# Tuning a minibinder against a poppy major latex protein domain

A phenylalanine on a strand of the target lay within reach of two helices of our starting binder. The target was a Bet v I/major latex protein domain-containing protein from Papaver, and the binder was a 71-residue, three-helix miniprotein. Every structure and outcome I describe was estimated by computation, and none was measured.

Target sequence: MALIHNLEVVYKAKCSVEKLYIILIRDVHTLLQYVPELIHSVQVFPGDGEVCVGTVLVSEYVQEKVTAVDHKNMSITTKIFEGDLTNDYTSIGYTLTITPVQGDGNYNCSVKWSIYYEKAGEGVPDPTSFTKFLEDLTKELDTNLLK

Starting binder: DYDSMSAADQSFFDILSNLLRENVADLRADPGNPDYIKKLRNALRNYALYVGTDSELYKEGQALLAEAEAQ

Here is the predicted structure of the unmutated complex.
Amino acid sequence: MALIHNLEVVYKAKCSVEKLYIILIRDVHTLLQYVPELIHSVQVFPGDGEVCVGTVLVSEYVQEKVTAVDHKNMSITTKIFEGDLTNDYTSIGYTLTITPVQGDGNYNCSVKWSIYYEKAGEGVPDPTSFTKFLEDLTKELDTNLLK
Amino acid sequence: DYDSMSAADQSFFDILSNLLRENVADLRADPGNPDYIKKLRNALRNYALYVGTDSELYKEGQALLAEAEAQ
Repeated sequence: MALIHNLEVVYKAKCSVEKLYIILIRDVHTLLQYVPELIHSVQVFPGDGEVCVGTVLVSEYVQEKVTAVDHKNMSITTKIFEGDLTNDYTSIGYTLTITPVQGDGNYNCSVKWSIYYEKAGEGVPDPTSFTKFLEDLTKELDTNLLK
Repeated sequence: DYDSMSAADQSFFDILSNLLRENVADLRADPGNPDYIKKLRNALRNYALYVGTDSELYKEGQALLAEAEAQ
């Protein structure tokens, strides 16, 4: 039986829930405008449709298929089917959830990336470079949306 | 049947088909390249899972991968 692993990254963001939802979920093709030093291309297929189950997201790093989306609760789940990550992980994907934060100083929301993966072999490390990238991406986005 | 698929399913089918076609071409152009072997293996896995194994494209890719892995 294959073993499914999980890692989580939680980033407390200062910008509004609405801005993060728009950029990370609803209009993800615009993400590169806000983090141009980290992402140079993002495409959504079909290109004129709302992000829904079956939508494919393509970047210079990965290609991923949306397997679940809840626009009301600002959650999206994808499976990565192409990119260098698929060399070491026979299954890898994530659920991104954006949640309002109450009573936490200057922060307005929590951005959580829950990564689920199956390793291709025993010597494969956890995908900490990927979790670091997601954290850096979220931090840079938060910073640029506040400018 | 392609024409009976949703727009999203058609897009995904086209993407998987193009990835497989491109990875076959890449490995033919640089046989023994370990990155291209890995990419072809992945493209074949996804194609088999979501499309199937009956097409000439799949059979061509599988034969090429088997040949490359025998080296």

That phenylalanine was the target's F81. At each step, a script made one or two substitutions in the best binder so far, which I call the current lead, and the variant was compared with that lead.

## 1. L19F and K38R

We began with L19F in helix 1 and K38R in helix 2. The leucine had rested against the target's E82, and the lysine against its N87. Under this pair, the interface was predicted to become far weaker. No reliable bound arrangement emerged. Either bulkier side chain might have crowded the surface, but their effects could not be separated.

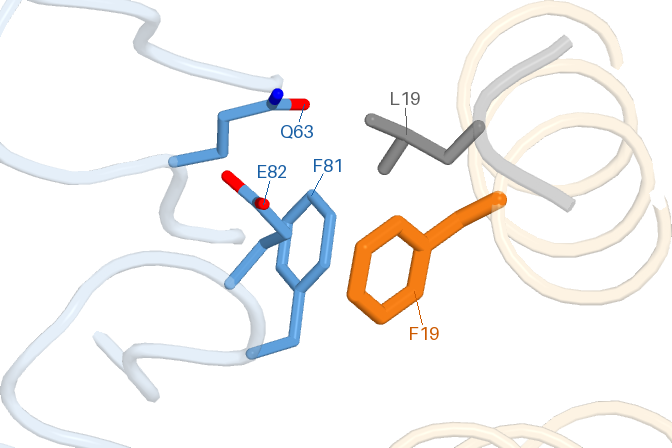
L19F is shown near the target's Q63, F81 and E82, with the old side chain gray, the new one orange and target residues blue. Dashes in these pictures mark polar contacts in a single prediction; the description keeps to bonds found in a majority of the models.

## 2. I15A and N46L

Next came I15A and N46L. I15, in helix 1, had nestled against the target's F45, V56 and F81, while N46, in helix 2, hydrogen-bonded to the F81 backbone. Predicted affinity declined steeply from the current lead, and the binder could not be placed with confidence. Alanine offers less hydrophobic surface and leucine's side chain cannot hydrogen-bond, so either could have been responsible.

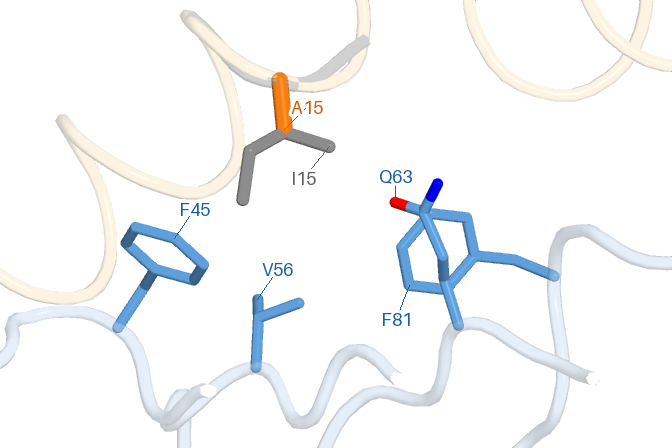
I15A is overlaid on the earlier pose, beside the target's F45, V56, Q63 and F81.

## 3. S11A and Q62E

S11A replaced a helix 1 serine lying against the target's P46, and Q62E changed a helix 3 residue with no lasting target contact. The way I see it, this was a predicted gain for binding, and both were carried forward. A11 grazed the target's F45, the binder's A7 now met P46, and E62 stayed clear. Alanine may have suited this nonpolar patch and steadied the helix, though neither substitution was tested alone.

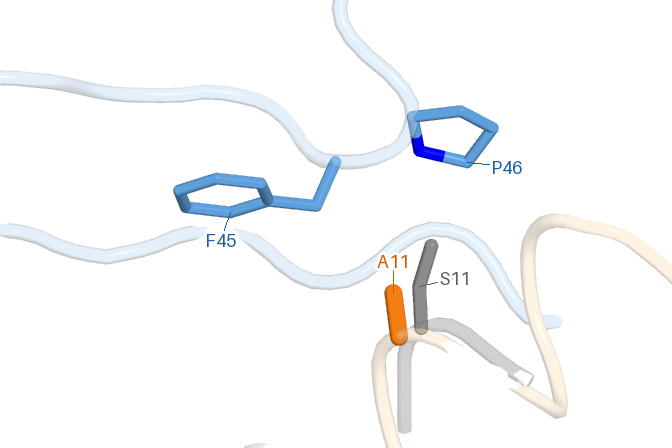
S11A is shown beside the target's F45 and P46.

## 4. L19M

L19M came alone, at a leucine that now touched both F81 and E82 on the target. With it, the modelled interface became much weaker, and no dependable pose remained. Methionine is also hydrophobic, so I suspect that leucine's particular branched shape mattered.

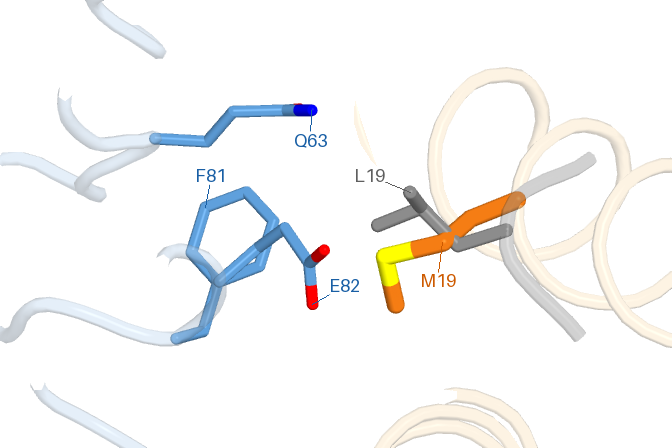
L19M is shown with the target's Q63, F81 and E82.

## 5. A8V and D26N

Both A8V and D26N fell in helix 1. A8 had sat against the target's P46 and G54, while D26 had no regular partner there. Computed affinity improved, and this variant became the current lead. V8 kept both contacts, A11 settled more firmly against the target's F45, and N26 remained uninvolved. Valine plausibly filled space beside glycine, which has no side chain, although removing the charge at 26 could also have helped.

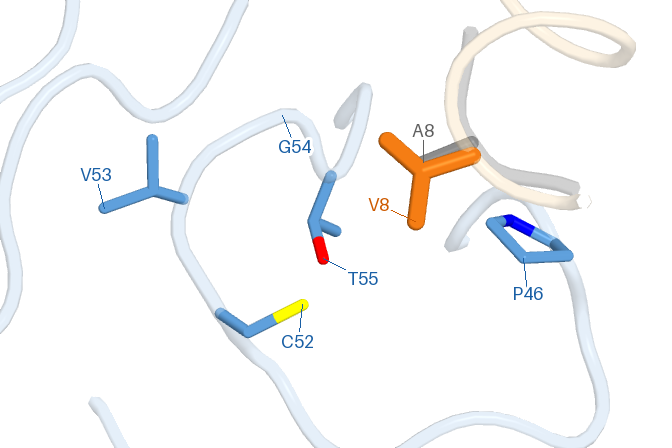
A8V is shown among the target's P46, C52, V53, G54 and T55.

## 6. A11E and I15F

This step combined A11E and I15F, one helical turn apart. Both old residues had touched the target's F45, and I15 also reached V56 and F81. I read the prediction as a heavy loss for binding, with no trustworthy complex. A charge beside an aromatic ring, or an oversized residue in the hydrophobic patch, might each explain it.

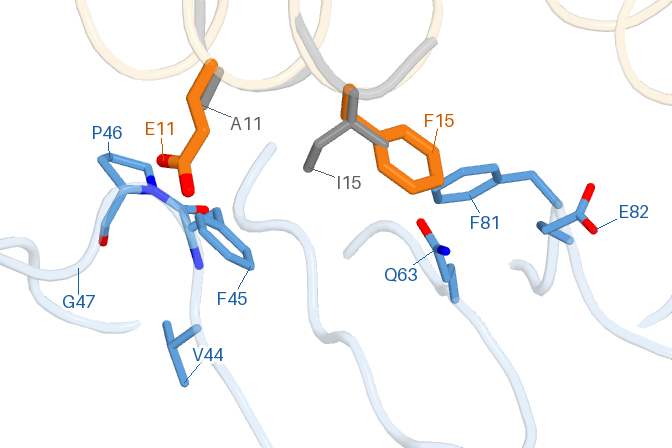
A11E and I15F are overlaid on the earlier pose, near the target's F45, P46, Q63 and F81.

## 7. N42I

N42I replaced a helix 2 asparagine that hydrogen-bonded to the target's F81 backbone and to E82. Under N42I, the interface was expected to weaken greatly. The isoleucine only brushed the target's F81, T86 and N87, and both hydrogen bonds were gone. A hydrocarbon side chain apparently could not stand in for the amide.

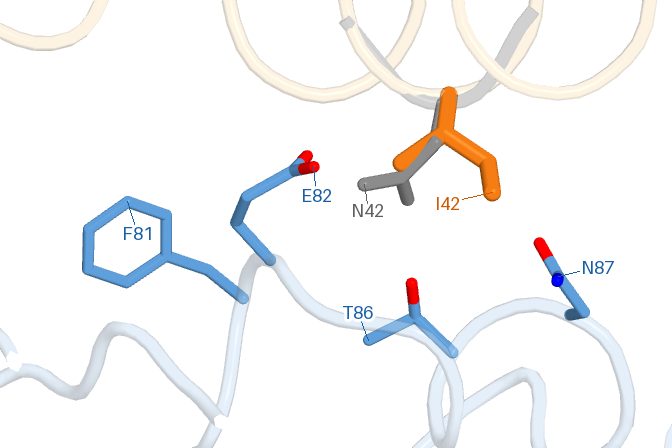
N42I is shown with the target's F81, E82, T86 and N87.

## 8. A11L

A11L enlarged the alanine resting on the target's F45. Predicted affinity fell far below that of the current lead, and the binding pose became uncertain. Leucine is nonpolar and favors helices, so lack of room seemed the likeliest cause.

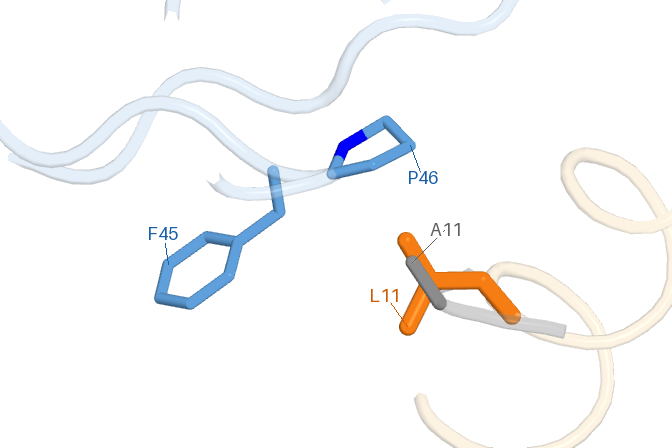
A11L is shown next to the target's F45 and P46.

## 9. A11R

A11R put a long, positive side chain at that same contact with the target's F45. To my eye, this was a large predicted loss for binding, again without a credible pose. Acidic, nonpolar and basic replacements had now all fared badly, the first in a pair, which suggested that size was the shared problem.

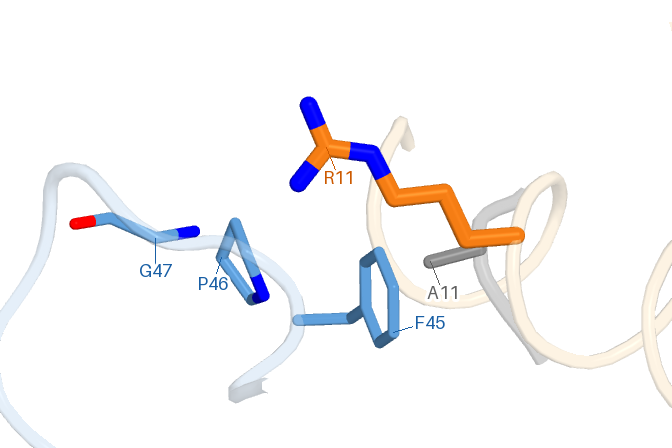
A11R is shown near the target's F45, P46 and G47.

## 10. V8R and L16V

V8R and L16V changed two helix 1 contacts, the valine against the target's P46 and G54 and the leucine against F81. Under these substitutions, the predicted interface became weaker.

R8 kept its neighbors and added a hydrogen bond to the target's T55, but V16 no longer held F81. The binder's A11 and I15 lost the target's F45, and its F12 lost V56, while N42 and R45 in helix 2 picked up the target's T86 and T90, respectively. The binder seemed to have shifted, giving up more hydrophobic contact than the additions repaid.

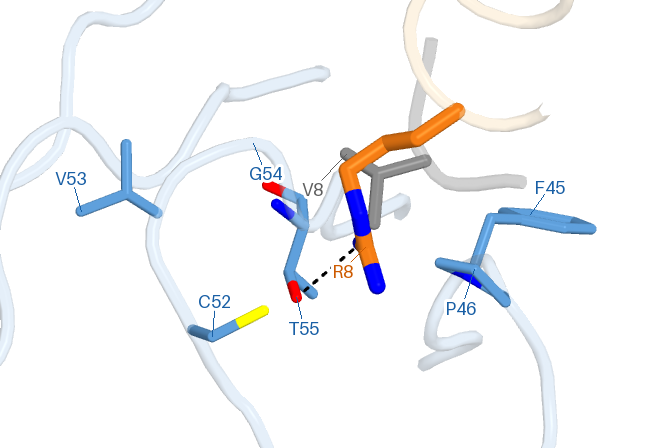
V8R is shown with the target's F45, P46, G54 and T55.

## 11. F12Y and R28K

Here we had F12Y and R28K, both in helix 1. F12 had lain across the target's V56, K65 and F81, whereas R28 made no consistent contact. Modelled affinity rose above that of the current lead, and both substitutions were kept. Y12 retained all three partners, and K28 gained none. A hydroxyl may be comfortable near the target's lysine, but no new bond appeared to explain the result or assign the credit.

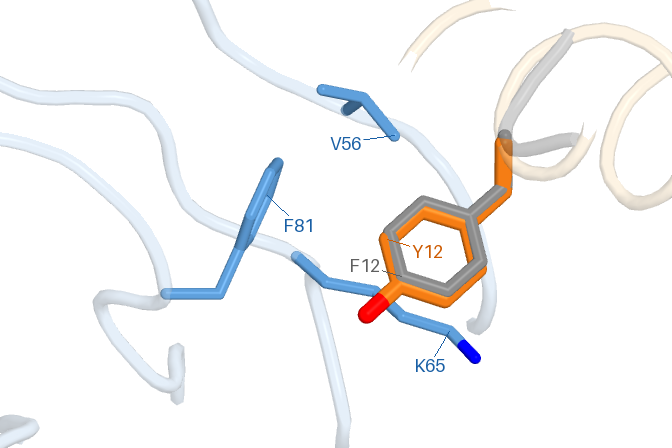
F12Y is shown against the target's V56, K65 and F81.

## 12. Y50F

Y50F removed the hydroxyl from a helix 2 tyrosine that just reached the target's K65. As I see it, this was a computed gain for binding, and the variant took over as the current lead. F50 made the same glancing contact, so the contacts did not explain the benefit.

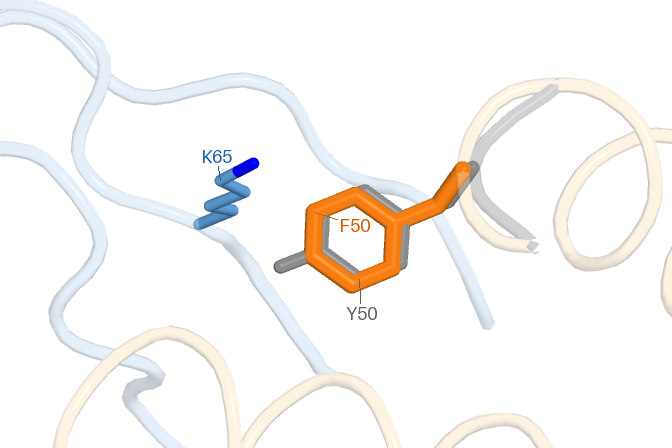
Y50F is shown beside the target's K65.

## 13. K39F and F50I

K39F and F50I both altered helix 2, where K39 formed a salt bridge with the target's D84 and F50 skimmed K65. With this pair, the interface was predicted to be far weaker, and no convincing pose was found. Losing the charge pair was a plausible cause, though the ring at 50 may also have mattered.

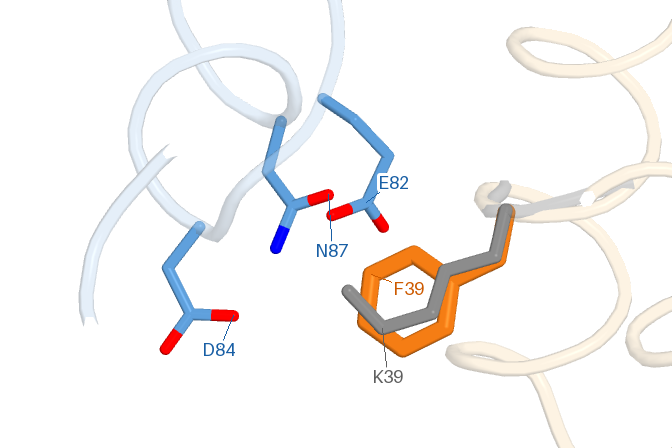
K39F is overlaid on the earlier pose, near the target's E82, D84 and N87.

## 14. V8E and E22Q

We returned to helix 1 with V8E and E22Q. The valine had covered the target's P46 and G54, and the glutamate had no stable contact. Expected affinity dropped sharply from the current lead, leaving the binder's placement unresolved. I would suspect the carboxylate at a largely nonpolar spot, but it was not tested alone.

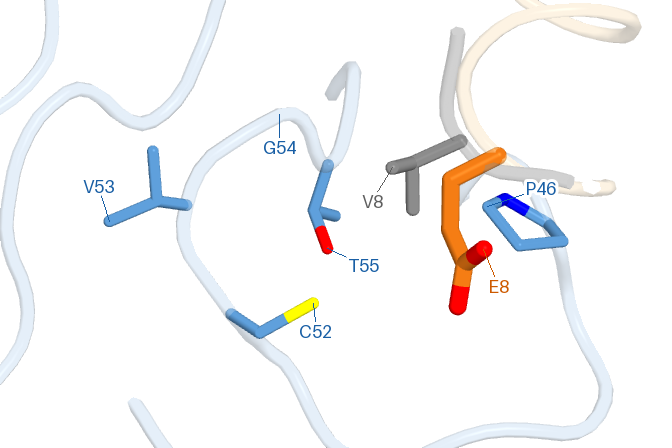
V8E is shown among the target's P46, C52, V53, G54 and T55.

## 15. N42A

N42A trimmed the asparagine that still hydrogen-bonded to the target's F81 backbone. I took the result as a major predicted loss for binding, with no secure pose. Since small alanine and bulkier isoleucine both fared poorly, the missing hydrogen bond was the probable common cause.

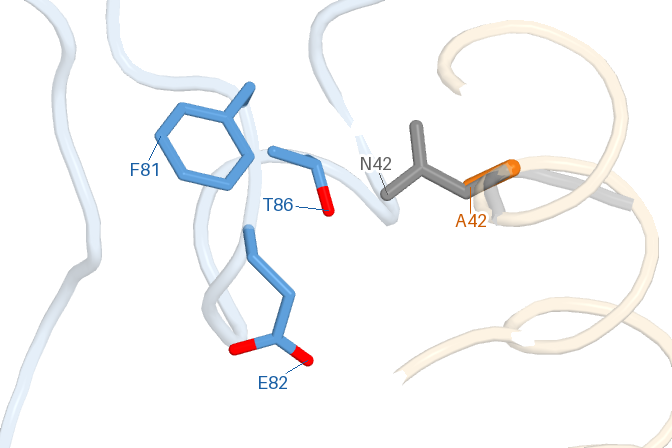
N42A is overlaid on the earlier pose, beside the target's F81, E82 and T86.

## 16. L19A and N42L

L19A shortened the leucine touching the target's F81 and E82, and N42L replaced the asparagine bonded to the F81 backbone. Under the two, the computed interface became much weaker, and no reliable complex formed. Losing the amide might have been enough, so this said little about alanine at 19.

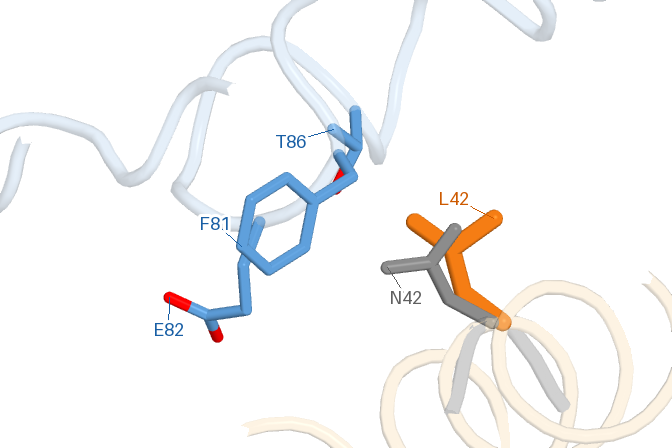
N42L is overlaid on the earlier pose, with the target's F81, E82 and T86.

## 17. A7L and L19R

A7L and L19R both lay in helix 1, where A7 lightly touched the target's P46 and L19 met F81 and E82. Predicted affinity showed a large decline from the current lead, and the pose was in doubt. Arginine could in principle pair with E82, but that may not have replaced leucine's fit. Added bulk at 7 could also have interfered.

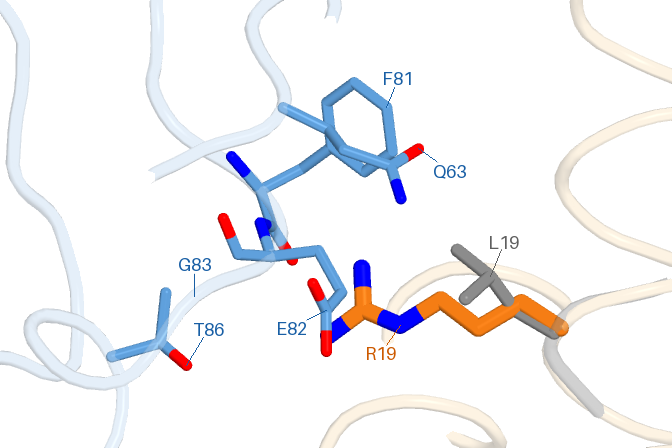
L19R is overlaid on the earlier pose, near the target's Q63, F81, E82 and T86.

## 18. I15L and K38S

I15L moved a branch in the side chain touching the target's F45, V56 and F81, and K38S shortened a helix 2 lysine at the fringe of N87. In my reading, this was a severe predicted loss for binding, with no well-defined pose. The patch may have needed isoleucine's exact shape, although K38S could have contributed.

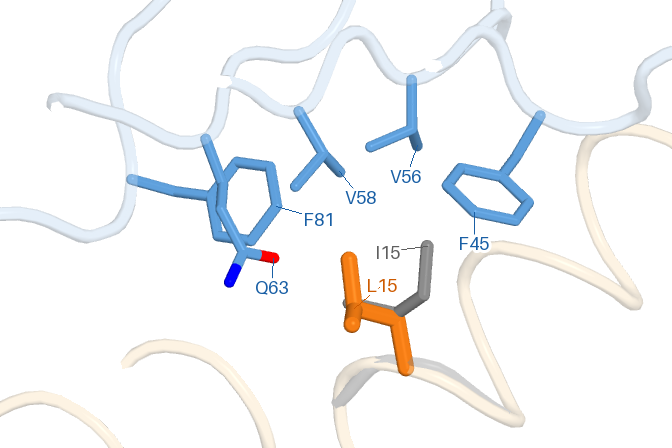
I15L is overlaid on the earlier pose, among the target's F45, V56, V58, Q63 and F81.

## What this target wants from a binder

The best design came from step 12 and carried A8V, S11A, F12Y, D26N, R28K, Y50F and Q62E. Its interface was modelled with confidence, and it was predicted to bind far better than the start.

Final binder: DYDSMSAVDQAYFDILSNLLRENVANLKADPGNPDYIKKLRNALRNYALFVGTDSELYKEGEALLAEAEAQ

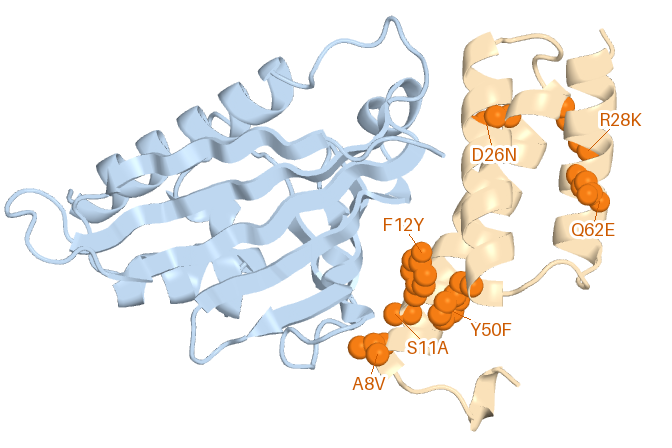
The final complex is shown with the target pale blue, the binder pale orange and side chains that differ from the start as orange spheres.

The predictions favored a closely fitted, mostly nonpolar face on helix 1. It had valine at 8 against the target's P46 and G54, a small alanine at 11 against F45, and tyrosine at 12 across V56, K65 and F81. I15, L16 and L19 completed the cover of the target's F81, though of these three only position 19 was tested alone.

On helix 2, the predictions favored polar partners, most clearly N42, which joined N46 in hydrogen-bonding to the target's F81 backbone. The binder's K39 paired with the target's D84, and its R45 bonded to the T90 backbone despite the like charge of the target's K79 nearby. At binder position 50, phenylalanine was preferred to tyrosine.

The clearest things to avoid, by these predictions, were bulk at 11, a nonpolar residue at 42, and even a swap as mild as methionine at 19. Paired substitutions also cautioned against charge at 8, reshaping 15, shortening 16, or removing the polar groups at 39 and 46.